Student: The site on the urease accessory protein UreE from Bacillales mixes acidic, basic and hydrophobic side chains across a helix, a loop and strands. How can a nanobody suit them all?

Target: MIIEKIITNIEQMDSNEVKKRHIEKVYMESAHLMKRIQRVKTDHGNELGIRLKEHKDLVAGDVLYMDDKNMIVIDVLSDDLLVISPRDIKEMGTIAHQLGNRHLPAQFEDNDMFVQYDYLVEELLQQMEIPFKREDRKVKQAFRHIGHSHD

Starting nanobody: QVQLVESGGGLVQAGGSLRLSCAASGRTRITYSMGWFRQAPGKEREIVGAIRLKLGKTYYADSVRGRVTISRDYAQNTVYLQMNSLKPEDTAVYYCAAVQMYGVPLDEWERYVDYWGQGTQVTVSS

Folding the sequences together gives this model.
């Protein structure tokens, strides 16, 4: 089976429509969300080809297949993250500039900045006395380097 | 998950000393600070002090400053509370606490505690 389009995202579906279907999962590392062309295997052992025509990344919860009884959904594996919680906008600007100079991809949600765990970043945050924690978290989208385009 | 086990509590005479230990187990690599609280009968639980595990920097409440020392054995995931010149008002249940969030001010610690120990009783007789 070759998947050329994403049908929808599970977060945009009515909960009753989700509940009436069996959910088959494709477990995916977050870095693979950028791959428009790849082979994947479901938790039931079914092999799929993904070959997207659109130039955009896969997103956690994307529905690859759906009929009246079944759906196949992307489930992203957890990343080991540093979740950085700067106290004010000056502190956010300072740490974001420092990490950007190191070419580290980042994501932002509310007042938090996320990067993948890196020992040197952890040391930097402690030296700068910037609030943070380390946790496993499923991200919705891939970490992309600045200037990277969708292929 | 982190589990905290205190030990070293007991009965001691006023003017004496006591050393409490707190051993941490489980997923301790994401815990950046540990500390001690106490609760005397009829009183609210209060912070005693804290230590940043990697750097070893310590912080103490004013009520105990100069009489207690917090230290750690980073390799053993263990934190110690050395109490000297004990007074009857130091009688309390002492709790170990772990905070995963780095950089939390001492006066906000209770809100950020992720894991508590079971407590160990310290009784100071006159």
């Amino acid at each position: 089976m070759i998947i050329e389009k994403i049908i929808t995202n599970i977060e945009q579906m009515d909960s009753n429509e989700v509940k009436k279907r069996h959910i088959e999962k494709v477990y995916m590392e977050s870095a693979h969300l950028m791959k428009r062309i790849q082979r994947v295997k479901t938790d039931h052992g079914n092999e799929l080809g993904i070959r997207l025509k659109e130039h955009k990344d896969l997103v956690a919860g994307d529905v690859l297949y759906m009929d009246d009884k079944n759906m196949i959904v992307i489930d992203v594996l957890s990343d080991d993250l540093l979740v950085i919680s700067p106290r004010d906008i000056k502190e956010m600007g300072t740490i974001a500039h420092q990490l950007g100079n190191r070419h580290l991809p980042a994501q932002f949600e509310d007042n938090d900045m996320f990067v993948q765990y890196d020992y040197l970043v952890e040391e930097l945050l402690q030296q700068m006395e910037i609030p943070f924690k380390r946790e496993d978290r499923k991200v919705k989208q891939a970490f992309r380097h600045i200037g990277h385009s969708h292929d | 998950q982190v589990q905290l086990v205190e030990s070293g509590g007991g009965l001691v005479q006023a003017g004496g000393s006591l050393r409490l230990s707190c051993a941490a187990s489980g997923r301790t690599r994401i815990t950046y600070s540990m500390g001690w609280f106490r609760q005397a009968p009829g009183k609210e639980r209060e912070i005693v002090g804290a230590i940043r595990l990697k750097l070893g920097k310590t912080y103490y409440a004013d009520s105990v400053r100069g009489r207690v020392t917090i230290s750690r054995d980073y390799a053993q995931n263990t934190v110690y509370l050395q109490m000297n010149s004990l007074k009857p008002e130091d009688t309390a249940v002492y709790y170990c606490a772990a905070v995963q969030m780095y950089g939390v001010p001492l006066d906000e610690w209770e809100r950020y505690v992720d894991y508590w120990g079971q407590g160990t009783q310290v009784t100071v007789s006159s």

Tutor: We can follow substitutions in the binder, numbering each chain sequentially rather than by an antibody scheme. Every structure and outcome here comes from computation, not from an assay.

Student: Does R27D/R29P/Y102R give the target a stronger partner than the starting design?

Tutor: No, a far weaker one is predicted, with no reliable pose. In the starting design, CDR1's R27 pairs with target D136, while R29 lies near the like-charged target R134. CDR3's Y102 packs against target Q126, E129 and F132, hydrogen bonding to E129 and to the backbones of the others. Any of these substitutions could be responsible.

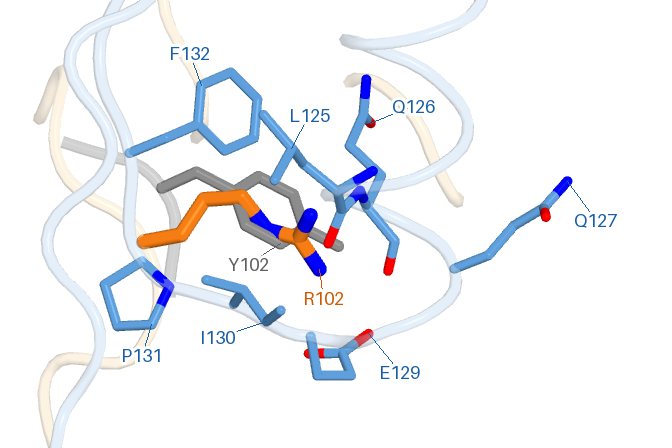
Y102R, overlaid on the earlier pose near target Q126, E129 and F132, with the old side chain gray, the new one orange and target residues blue. Here and below, any dashes link polar atoms that lie close in one sampled model; some don't hold up in repeat predictions, and the text doesn't count them.

Student: Following R29E/Y102I, how does the binder compare?

Tutor: It is predicted to bind far worse, and its placement is uncertain. Isoleucine lacks tyrosine's ring and hydroxyl, which may matter, but the charge at 29 also reverses.

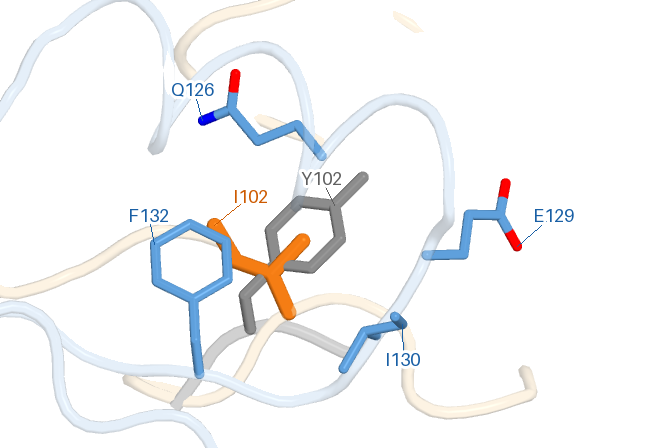
Y102I beside target Q126, E129 and F132.

Student: Does binding survive L55R/Q100E intact?

Tutor: Yes, and it is predicted to improve, making this the running best. In CDR2, L55 only grazes target Q126, whereas arginine forms a salt bridge with target E123. Position 100 still just brushes target F132 and K133, and binder R29 gains packing on target R134 and a bridge to D136. Better charge matching is plausible, though neither substitution is isolated.

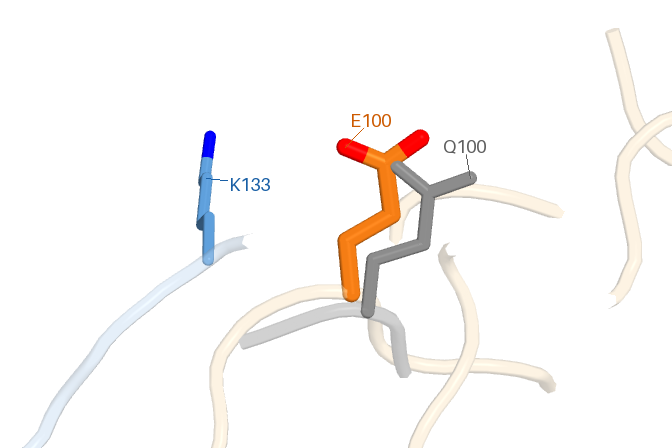
Q100E beside target K133.

Student: Is binding enhanced by I30D?

Tutor: Yes, in the prediction, so it is carried forward. I30 in CDR1 packs against target R134, while aspartate hardly touches it. The contacts don't explain the gain, although a negative charge may suit that arginine's neighborhood.

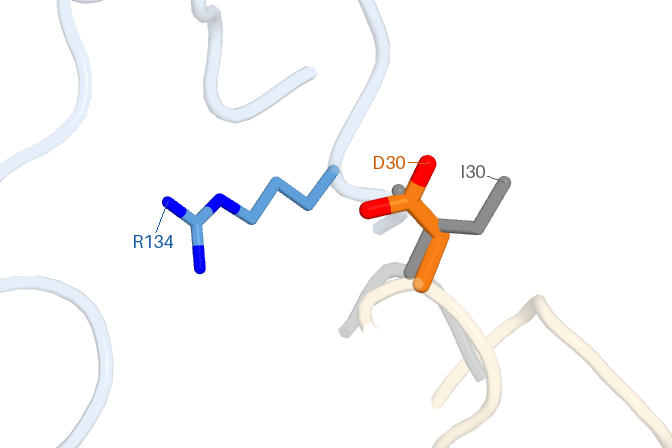
I30D beside target R134.

Student: Is R29N/Y32K/R55L likely to be harmful?

Tutor: Yes, it is predicted to be very harmful. In the running best, R29 bridges target D80 and D136, and R55 now rests on target Q126; neither replacement keeps a steady contact. CDR1's Y32 hydrogen bonds to target E122 and packs on it, F132 and R134. Lysine bridges E122 and keeps F132, but binder M101 loses its packing on target P131 and F132. New salt bridges elsewhere apparently cannot compensate.

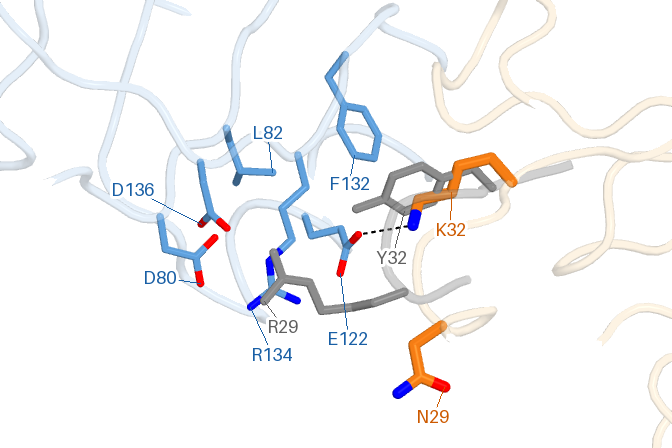
Y32K and R29N near target D80, E122, F132, R134 and D136.

Student: Weaker or stronger: the binder with R27S/R55T/Y102V?

Tutor: Far weaker, by prediction, with no dependable pose. The side chains that meet target D136, Q126, E129 and F132 all shorten together, so the blame cannot be divided.

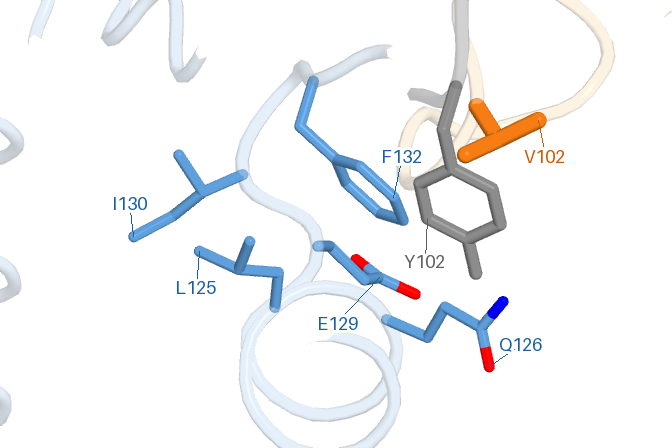
Y102V near target Q126, E129 and F132.

Student: Does T31I/S33G/M101L make a stronger partner than the running best?

Tutor: Yes, a stronger one is predicted, and it becomes the running best. CDR1 positions 31 and 33 have no steady target contact before or after. In CDR3, leucine covers target P131, F132 and K133 as methionine does. A subtler fit or altered loop shape might help, but the contacts leave the gain unexplained.

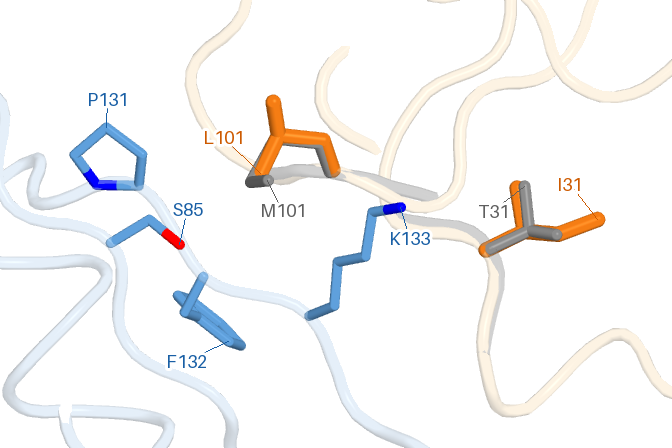
M101L and T31I with target S85, P131, F132 and K133.

Student: How does the binder compare following D30G/K54S/E100N?

Tutor: It is predicted to bind worse. K54 in CDR2 bridges target E122, though close to the like-charged R134, while serine merely brushes target Q126. Positions 30 and 100 keep their contacts with target R134 and K133 but lose their negative charge. Binder R27 gains a bridge to target D80, yet poorer charge matching overall may be the cost.

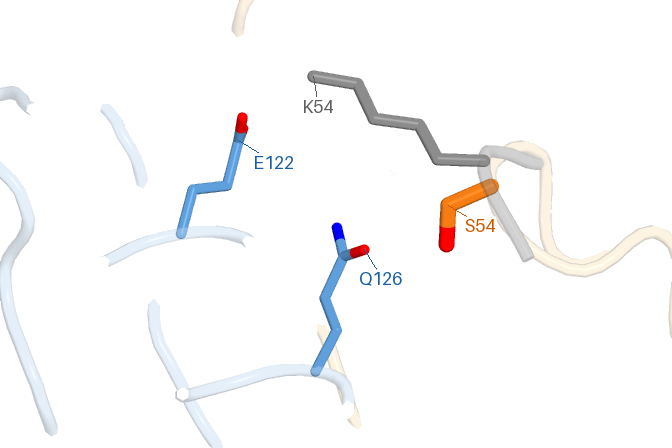
K54S near target E122 and Q126.

Student: Does binding survive R29Q/R55K/G103V intact?

Tutor: No, it is predicted to weaken greatly. Glutamine at 29 gives up the bridges to target D80 and D136. K55 keeps target Q126 and bridges E123, while position 103 stays out of steady contact. Binder K54 also loses target E122, and Y102 its packing on target E129. The lost bridges are suspects, but replacing glycine could also strain CDR3.

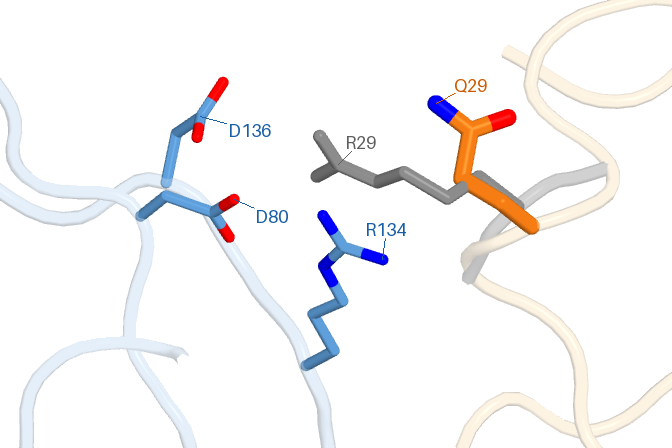
R29Q near target D80, R134 and D136.

Student: Is binding enhanced by R52H?

Tutor: No, the prediction has it diminished. R52 in CDR2 forms a salt bridge with target E129. Histidine, shorter and mostly neutral, makes no steady contact, suggesting that reach and charge matter here.

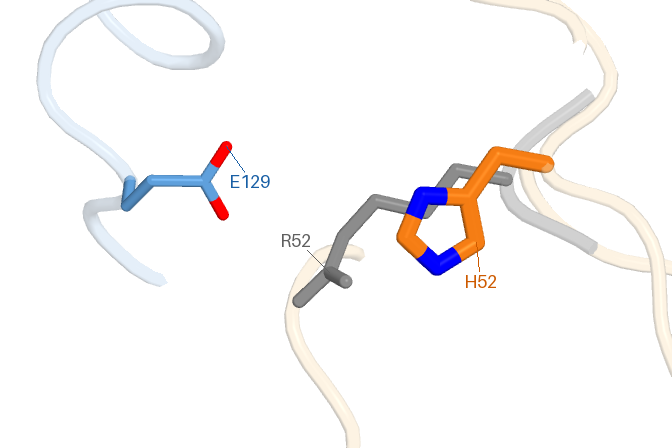
R52H near target E129.

Student: Is R52N likely to be harmful?

Tutor: Yes, harm is predicted. Asparagine also loses target E129. Binder R55 picks up that glutamate without restoring the result, so the bridge seems best supplied from position 52.

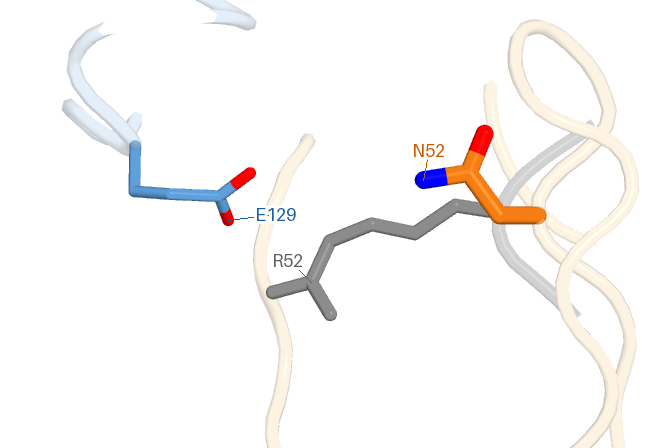
R52N near target E129.

Student: Weaker or stronger with Y32W/R55Q?

Tutor: Much weaker in the model, which finds no convincing pose. Tryptophan lacks the hydroxyl Y32 can offer target E122 and may fit poorly between target F132 and R134. However, position 55 loses its charge at the same time.

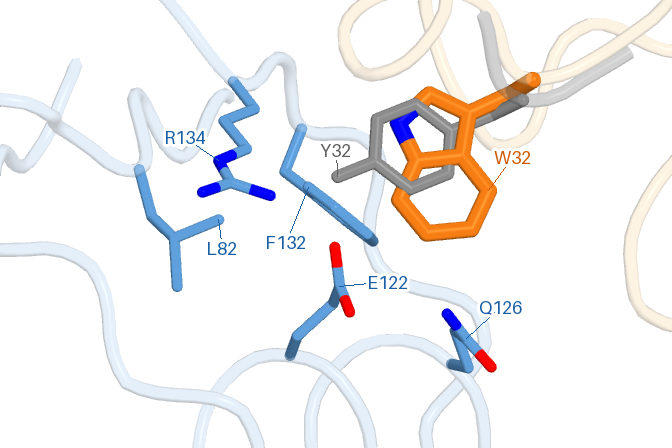
Y32W among target L82, E122, Q126, F132 and R134.

Student: Does R27Q/Y32V give the target a stronger partner?

Tutor: No, a far weaker one is predicted, again without a trustworthy pose. Glutamine cannot form R27's salt bridge with target D136, and valine has neither Y32's broad face nor its hydrogen bonding. Either loss could matter.

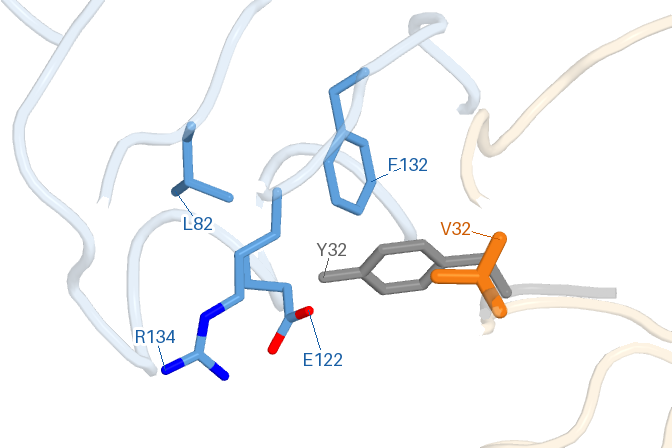
Y32V among target L82, E122, F132 and R134.

Student: Following D30R/R55L/L101E, how does the binder compare?

Tutor: It is predicted to bind far worse. R30 bridges target D136 and hydrogen bonds to the backbone of target R134, but brings like charges together, and binder R29 loses its grip on both. L55 still packs on target Q126. E101 keeps target K133 but leaves P131 and F132, and binder Y102 loses its hydrogen bond to target E129. A carboxylate probably suits that hydrophobic patch poorly, though it is not isolated here.

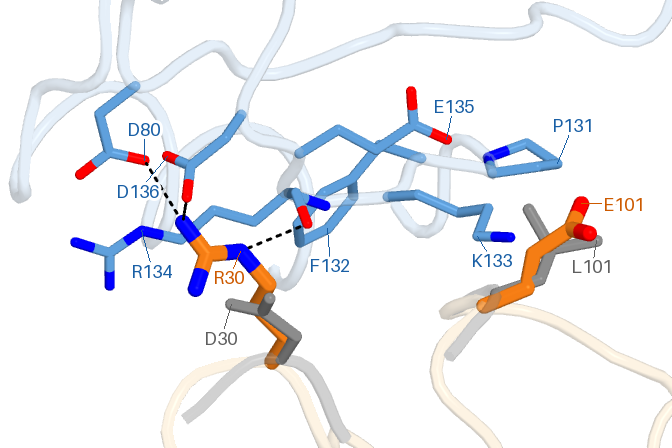
L101E and D30R near target P131, F132, K133, R134 and D136.

Student: Does binding survive L101P intact?

Tutor: No, predicted binding falls sharply. Proline loses target P131 and scarcely reaches F132 and K133. This substitution stands alone, so position 101 itself matters, probably for its hydrophobic reach, although proline also constrains the backbone.

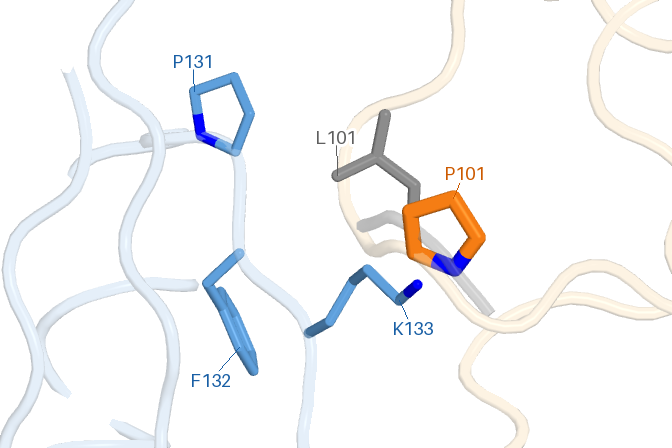
L101P beside target P131, F132 and K133.

Student: Is binding enhanced by E100K/L101G?

Tutor: No, it is greatly diminished in the prediction. Glycine has no side chain to cover target P131, F132 and K133. At 100, glutamate packs on target K133, whereas lysine only skims it and may be repelled.

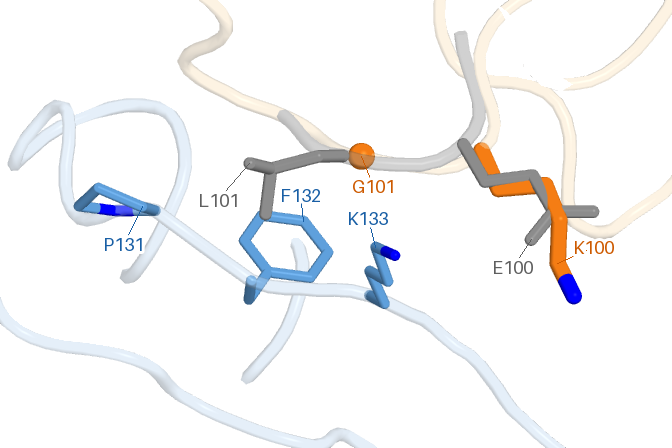
L101G and E100K beside target P131, F132 and K133.

Student: Is D30S/G33T/L101E likely to be harmful?

Tutor: Yes, severe harm is predicted. S30 gains a hydrogen bond to the backbone of target R134, and position 33 still makes no steady contact. E101 again retains only target K133, and binder R52 loses its bridge to target E129. That fits a need for hydrophobic cover at 101, though the other substitutions may contribute.

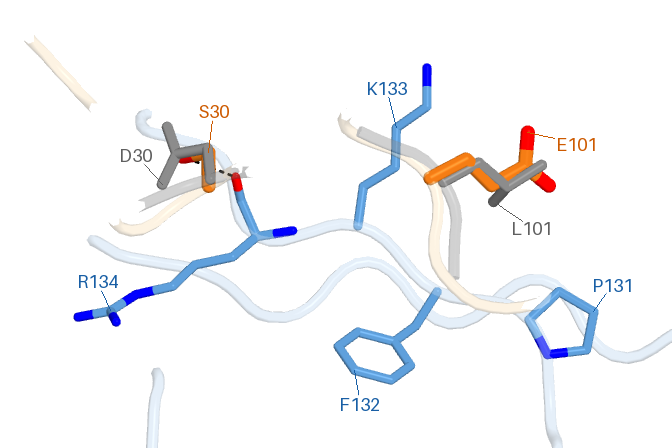
L101E and D30S near target P131, F132, K133 and R134.

Student: Which design is best overall, and what does this target want?

Tutor: The best carries L55R/Q100E, I30D and T31I/S33G/M101L. It is predicted to bind far better than the start, with a confidently modelled interface.

Final nanobody: QVQLVESGGGLVQAGGSLRLSCAASGRTRDIYGMGWFRQAPGKEREIVGAIRLKRGKTYYADSVRGRVTISRDYAQNTVYLQMNSLKPEDTAVYYCAAVELYGVPLDEWERYVDYWGQGTQVTVSS

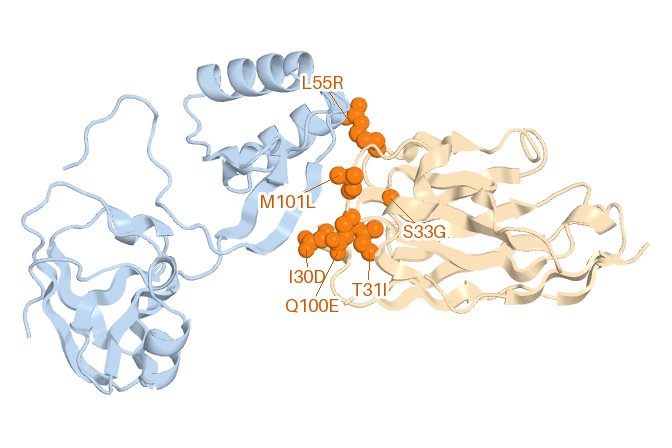
The whole final complex, with the target pale blue, the binder pale orange and side chains that differ from the start as orange spheres.

Tutor: The predictions favor hydrophobic and aromatic cover around target F132: leucine at binder position 101, and tyrosines at 32 and 102, which also hydrogen bond to target E122 and E129. Around that center they favor long, positive binder side chains: R27 and R29 for target D136, R29 also for D80, R52 for E129, K54 for E122 and R55 against Q126. Acidic residues at binder positions 30 and 100 appear to suit target R134 and K133.

Only positions 30, 52 and 101 are changed alone, so the other preferences are less certain. The predictions argue against proline, glycine or glutamate at 101, shorter neutral residues at 52, replacing either tyrosine, and gaining salt bridges at the expense of the central packing.